A lone tryptophan, set among alanines on a helix, marked the site addressed by a nanobody on a bacterial HicB-like antitoxin domain-containing protein. Beside the helix lay a short strand and loops bearing acidic side chains. All structures and outcomes described here were computed rather than measured, with each substitution judged by how a structure prediction model rated the interface.

The target sequence was: MKTLNDYMKMSYRMEIVEDKDEGGYVVSYPDLPGCITCGKTIEDAVVNAVDAKKAWIEAALEEGIEIHEPDNLEDYLQMSSTFLHC

The starting nanobody, numbered sequentially rather than by an antibody scheme, was: EVQLVESGGGVVQPGGSLRLSCAASGFTNSDAPMLWYRQAAGIERELIASILKDGRKIYVDSVKGRFTISRDNSENTMYLQMNSLRAEDTGLYYCAAMEMVNSRASFYWGQGTLVTVSS

Modelled complex:
Amino acid sequence: MKTLNDYMKMSYRMEIVEDKDEGGYVVSYPDLPGCITCGKTIEDAVVNAVDAKKAWIEAALEEGIEIHEPDNLEDYLQMSSTFLHC
Amino acid sequence: EVQLVESGGGVVQPGGSLRLSCAASGFTNSDAPMLWYRQAAGIERELIASILKDGRKIYVDSVKGRFTISRDNSENTMYLQMNSLRAEDTGLYYCAAMEMVNSRASFYWGQGTLVTVSS
């Protein structure tokens, strides 16, 4: 069984979206559904998101909720390079 | 102690409506981001709606236009208004919250309320 430290070492992708209408930034982890937060600056939003990842995974482990693993970074970069060769 | 308690589940016919509530207690901040998940039998728990600290509402495509998340900060209660219900909406509905206190995050699950959509 994987631990919090095991998951924290994995390369979970962040998605950062600027909200031009309301201001600030929303950060989410596509592979950790509901691990989402915001901040007034991109720096604040990202700092909040890193701490939120830890909290989400801790709660999921405590409740026995399935935690999806991300694609490893090498596989992700391979897919991006493939798109560039089109 | 932080607690989230869901209520409002029940049996409805297709096309019907239900309003779920999630009463939050023990939180330091009344504007913590809150979320709704659902879980059908044999399926993993699915995020369906979120309301963020700044009031932004986010929905998955399968519920957009039918479900509305809202929050009453004075009552520390989140709601999910579910309209145009379908059989595939049947499942356990869980609320969840992400609280930030002193730049530390904690994530909490509710215990679930059952929604059954059947003719």

In the starting complex, the binder's CDR3 lay along the target helix from N48 to A59. Binder L35, Y37 and L47 covered the target loop at P33 and G34, while framework residues E44, R45 and W109 met the target between A59 and H68. In CDR2, R56 formed a salt bridge with target D19. Each mutant was made from, and compared with, the best design so far, termed the template.

The first substitution, K53S, shortened a CDR2 lysine that had no stable partner on the target. The modelled interface was essentially unchanged, and lysine was retained. Serine only grazed target C38, suggesting that neither side chain contributed much.

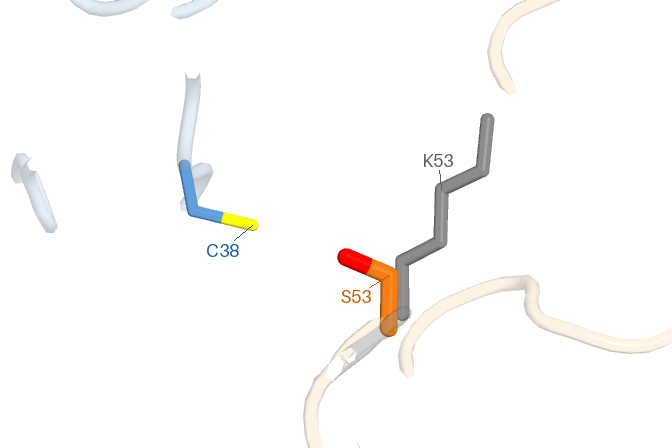
K53S beside target C38, with the old side chain in gray, the new one in orange and target residues in blue. Here and below, any dashes link polar atoms that lie close in one sampled model; some don't hold up in repeat predictions, and the text doesn't count them.

F107L replaced the CDR3 phenylalanine that rested on target A55, W56 and A59. The modelled interface deteriorated. The leucine could not be placed reliably, so its contacts offered no explanation, although a smaller side chain might cover this helical face less fully.

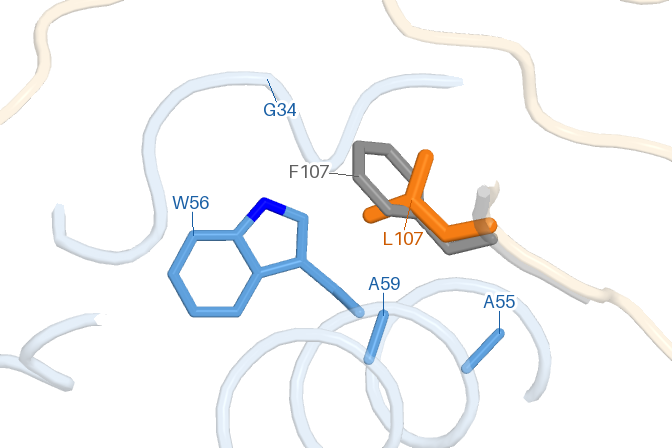
F107L with target G34, A55, W56 and A59.

In R104K, lysine took the place of a CDR3 arginine in marginal contact with target D51. This made no appreciable difference to the modelled interface, and the template stood. Lysine kept both the positive charge and the glancing contact, which probably made the two interchangeable.

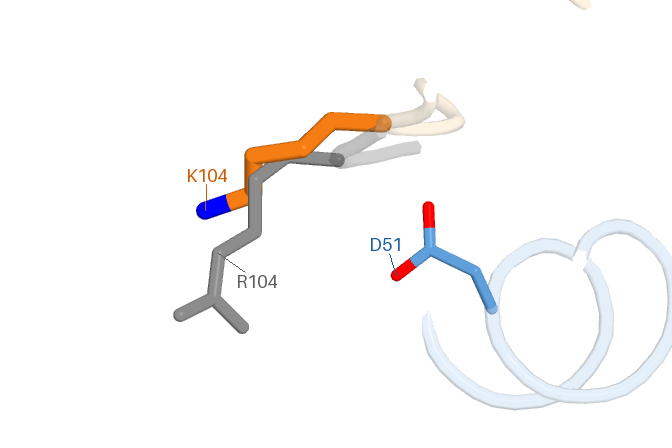
R104K near target D51.

P33F altered the binder's own P33, a CDR1 residue with no persistent target contact. The modelled interface improved greatly, and this mutant became the template. The phenylalanine lay across target I36, T37 and C38; elsewhere, binder M98 gained contact with target W56 while binder L47 left target G34. The ring appeared to bury a stretch of strand that proline had not reached.

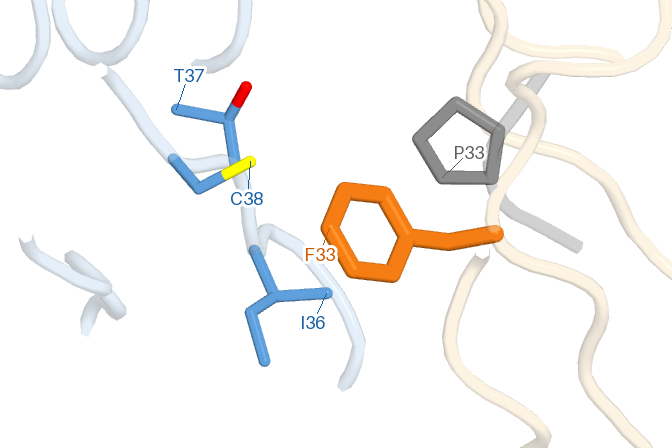
Binder P33F with target I36, T37 and C38.

L52W and M98D were introduced together. In CDR2, L52 had only brushed target I36, whereas M98 in CDR3 had packed against target C35, A52 and W56. A large deterioration of the modelled interface followed. The tryptophan reached target C38, but the aspartate merely skimmed I36 and T37, and binder F33 lost contact with T37. A short, charged side chain in a hydrophobic recess was the likelier cause, though the substitutions were not separated.

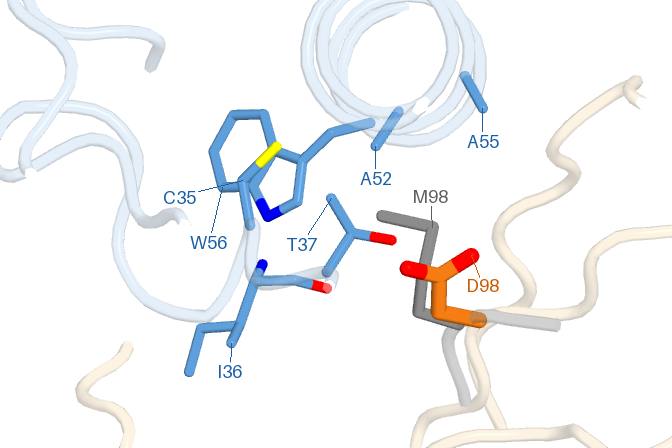
M98D among target C35, I36, T37, A52, A55 and W56.

F107Y added a hydroxyl group to the ring that sat on target A55, W56 and A59. The modelled interface deteriorated sharply. Tyrosine kept those partners, and binder L47 regained target G34, but binder M98 withdrew from target C35 and W56. The polar group may have been hard to accommodate without disturbing the adjacent packing.

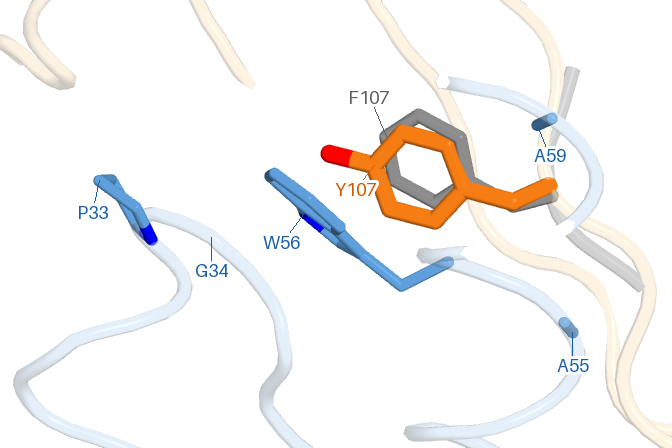
F107Y with target P33, G34, A55, W56 and A59.

The next mutant combined F33W, at the ring covering target I36, T37 and C38, with S106M, at a CDR3 serine that scarcely met target A55. Here the modelled interface deteriorated severely. Both new residues reproduced the old contacts, yet binder M98 lost target C35 and W56. The larger indole may have displaced neighbouring side chains, although a contribution from S106M could not be excluded.

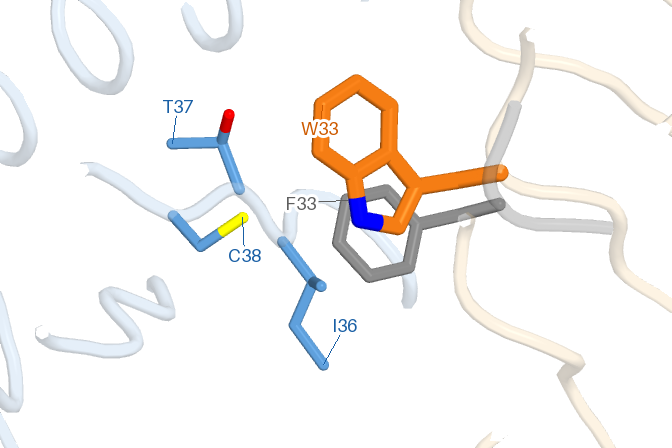
F33W alongside target I36, T37 and C38.

F33G removed altogether the side chain that lay on target I36, T37 and C38. The modelled interface deteriorated. Glycine made no lasting contact, and although binder L52 settled on target V26 and I36 and binder L47 on target G34, these adjustments apparently could not make up for the ring.

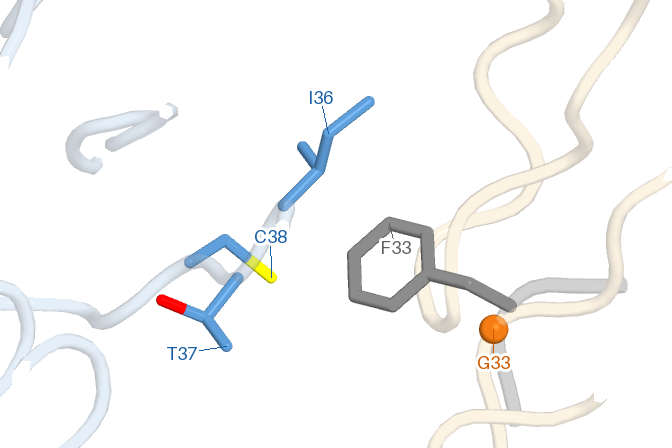
F33G with target I36, T37 and C38.

L35V was paired with D54T. The CDR1 leucine had packed against target G34, and the CDR2 aspartate had touched target E22, close to the like charges of both E22 and D19. The pair caused a marked deterioration of the modelled interface. Valine hardly reached G34, threonine had no regular partner, and binder M98 lost target W56, even as binder R56 gained a salt bridge to target D21 and binder L47 met G34. Lost packing plausibly outweighed any relief of repulsion, but neither substitution could be blamed alone.

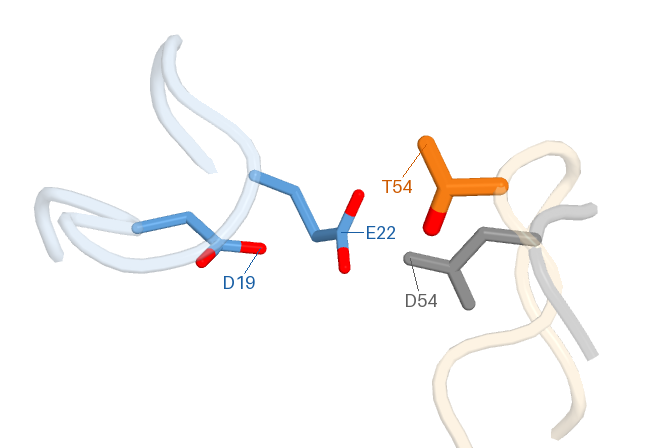
D54T near target D19 and E22.

M100Y placed an aromatic ring where a CDR3 methionine had leaned on target N48. With this change the modelled interface deteriorated. Tyrosine instead packed against target T37 and hydrogen-bonded to it, while binder E44 lost its packing on target H68. The new hydrogen bond seemingly did not repay the contacts given up.

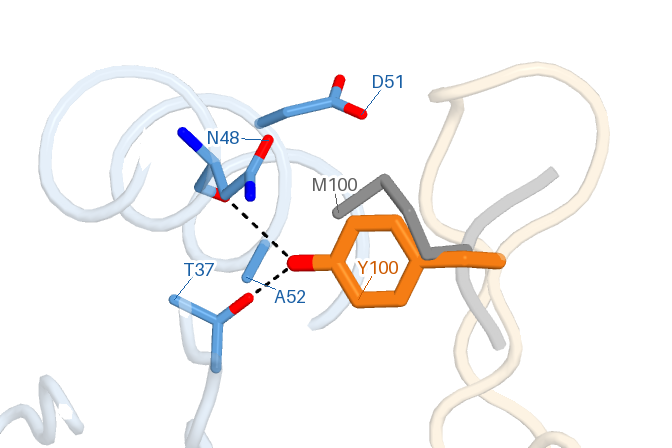
M100Y with target T37, N48, D51 and A52.

D54M exchanged the aspartate that touched target E22 and lay near target D19. The modelled interface improved, and the substitution was carried forward with F33. Methionine still packed against E22 but brought no negative charge to the acidic patch. It probably removed the repulsion while preserving a contact that threonine had not maintained.

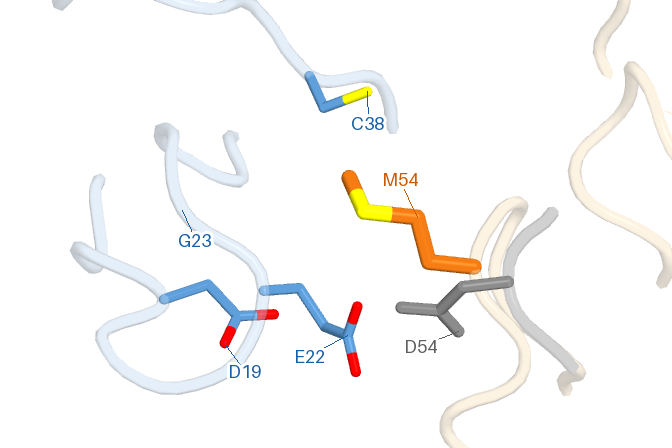
D54M with target D19, E22, G23 and C38.

On this template, M54I was combined with A105F. Binder M54 had rested on target E22, while A105 in CDR3 had touched target D51 and A52 and made a backbone hydrogen bond to D51. The modelled interface deteriorated greatly. Isoleucine kept E22, and phenylalanine added target T37 and N48 to the alanine's contacts, but binder M100 lost N48. A nonpolar ring may have crowded M100 and covered polar groups without pairing with them; the branched isoleucine could also have contributed.

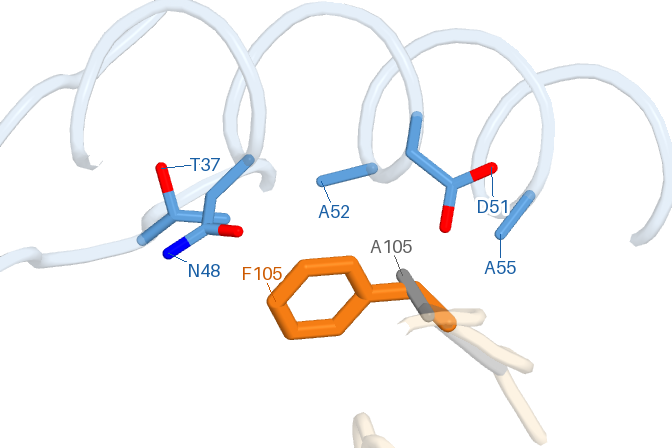
A105F among target T37, N48, D51, A52 and A55.

K57P put proline in place of a CDR2 lysine that did not consistently meet the target. The modelled interface neither improved nor deteriorated noticeably, so the template was kept. Proline was equally uninvolved, and its backbone constraint seemed to be tolerated.

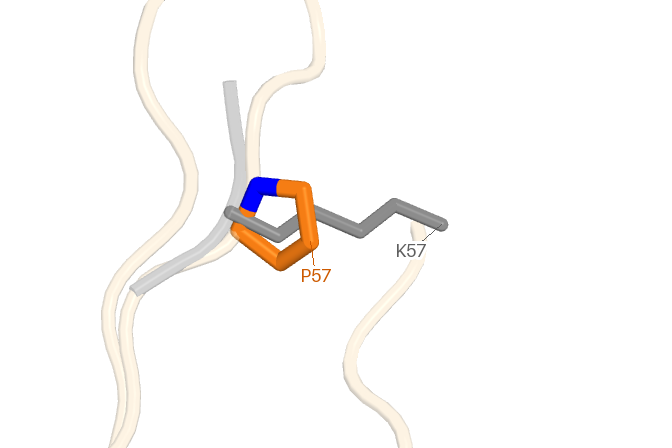
K57P, with no target residue close enough to be drawn.

S106G and F107Y changed adjacent CDR3 residues, the serine at the fringe of target A55 and the phenylalanine on target A55, W56 and A59. The deterioration of the modelled interface was large. Glycine and tyrosine retained those contacts, but binder M98 lost target C35 and W56, and binder A105 lost its backbone hydrogen bond to target D51. Since F107Y alone had behaved similarly, tyrosine was probably sufficient to explain the result, and glycine offered no rescue.

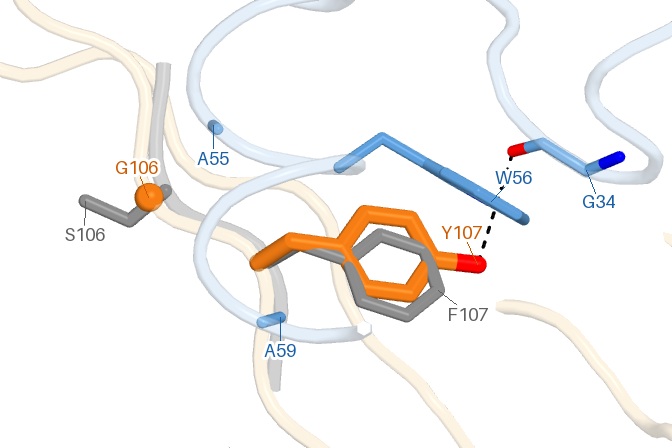
S106G and F107Y with target G34, A55, W56 and A59.

L52M and A105H were then tested together. The leucine had only grazed target I36, and the alanine had sat against target D51 and A52. The modelled interface improved, and both substitutions entered the template. Methionine packed against target V26 and I36. Histidine kept the backbone hydrogen bond to D51, contacted target T37, N48, D51 and A52, and added hydrogen bonds to T37 and D51. A compact polar ring seemed suited to these surroundings, although this mutant alone could not apportion the gain.

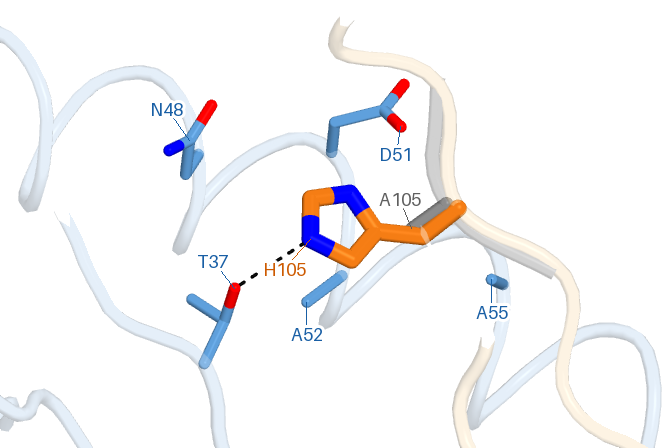
A105H among target T37, N48, D51, A52 and A55.

L35N and H105W replaced, respectively, the leucine on target G34 and the histidine bonded to target T37 and D51. The modelled interface deteriorated steeply. Asparagine hydrogen-bonded to the backbone of G34, while tryptophan preserved the histidine's packing and backbone bond but not its side-chain hydrogen bonds. Binder M52, M98 and M100 lost target I36, W56 and N48, respectively. Excess bulk at position 105, lost hydrophobic packing at position 35, or both may have been responsible.

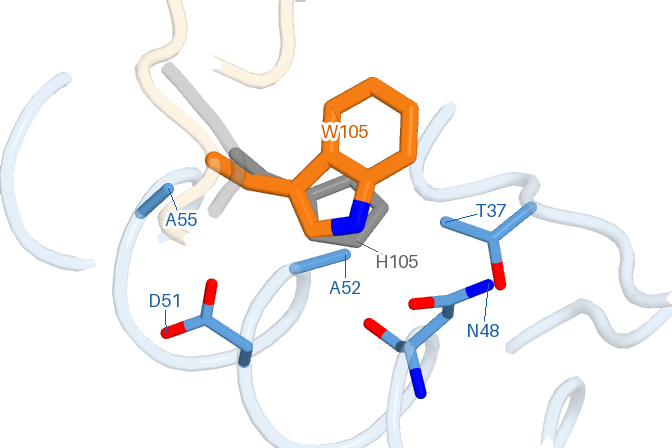
H105W with target T37, N48, D51, A52 and A55.

H105A reverted the histidine that spanned target T37, N48, D51 and A52, leaving binder M52 in place. The modelled interface deteriorated, and histidine was retained. Alanine kept the backbone hydrogen bond and the packing on D51 and A52, but lost the side-chain hydrogen bonds and the reach to T37 and N48. This indicated that histidine contributed in its own right, probably by linking the target's strand and helix.

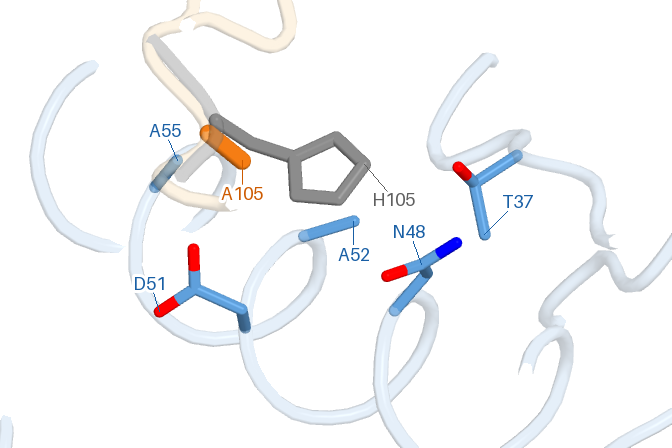
H105A with target T37, N48, D51, A52 and A55.

The best design of the series therefore carried P33F, L52M, D54M and A105H. Its modelled interface was greatly improved over that of the starting nanobody and was predicted with confidence.

Its sequence was: EVQLVESGGGVVQPGGSLRLSCAASGFTNSDAFMLWYRQAAGIERELIASIMKMGRKIYVDSVKGRFTISRDNSENTMYLQMNSLRAEDTGLYYCAAMEMVNSRHSFYWGQGTLVTVSS

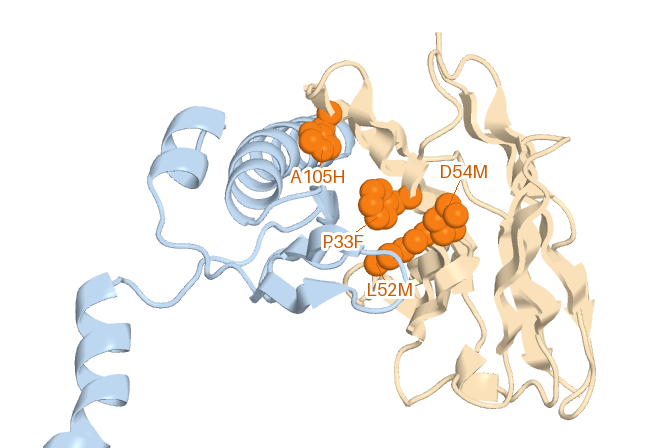
The whole final complex, with the target in pale blue, the binder in pale orange and the side chains that differ from the start as orange spheres.

Taken together, the predictions favored a binder that laid closely fitted hydrophobic side chains across the target's strand and helix. Phenylalanine at binder position 33 covered target I36 to C38, phenylalanine at 107 rested on target W56 and A59, and methionine at 98 reached target C35, A52 and W56. At the polar margin, the preferred residue at binder position 105 was histidine, hydrogen-bonded to target T37 and D51, with methionine at 100 on target N48. The acidic patch of target D19, D21 and E22 was best met by an uncharged methionine at binder position 54, alongside the salt bridges of R56. Binder L35, M52, R104 and the framework contacts completed the surface, although their individual importance was not established.

The predictions disfavored leucine or tyrosine at binder position 107, proline or glycine at 33, tyrosine at 100 and a negative charge at 54. Evidence from paired substitutions, and thus less certain, also argued against aspartate at 98, tryptophan at 33, valine or asparagine at 35, and phenylalanine or tryptophan at 105. The changes tried at 53, 57 and 104 mattered little. Many of the largest deteriorations coincided with binder M98 losing target W56, so the favored side chains were those that added contact while leaving this central packing intact.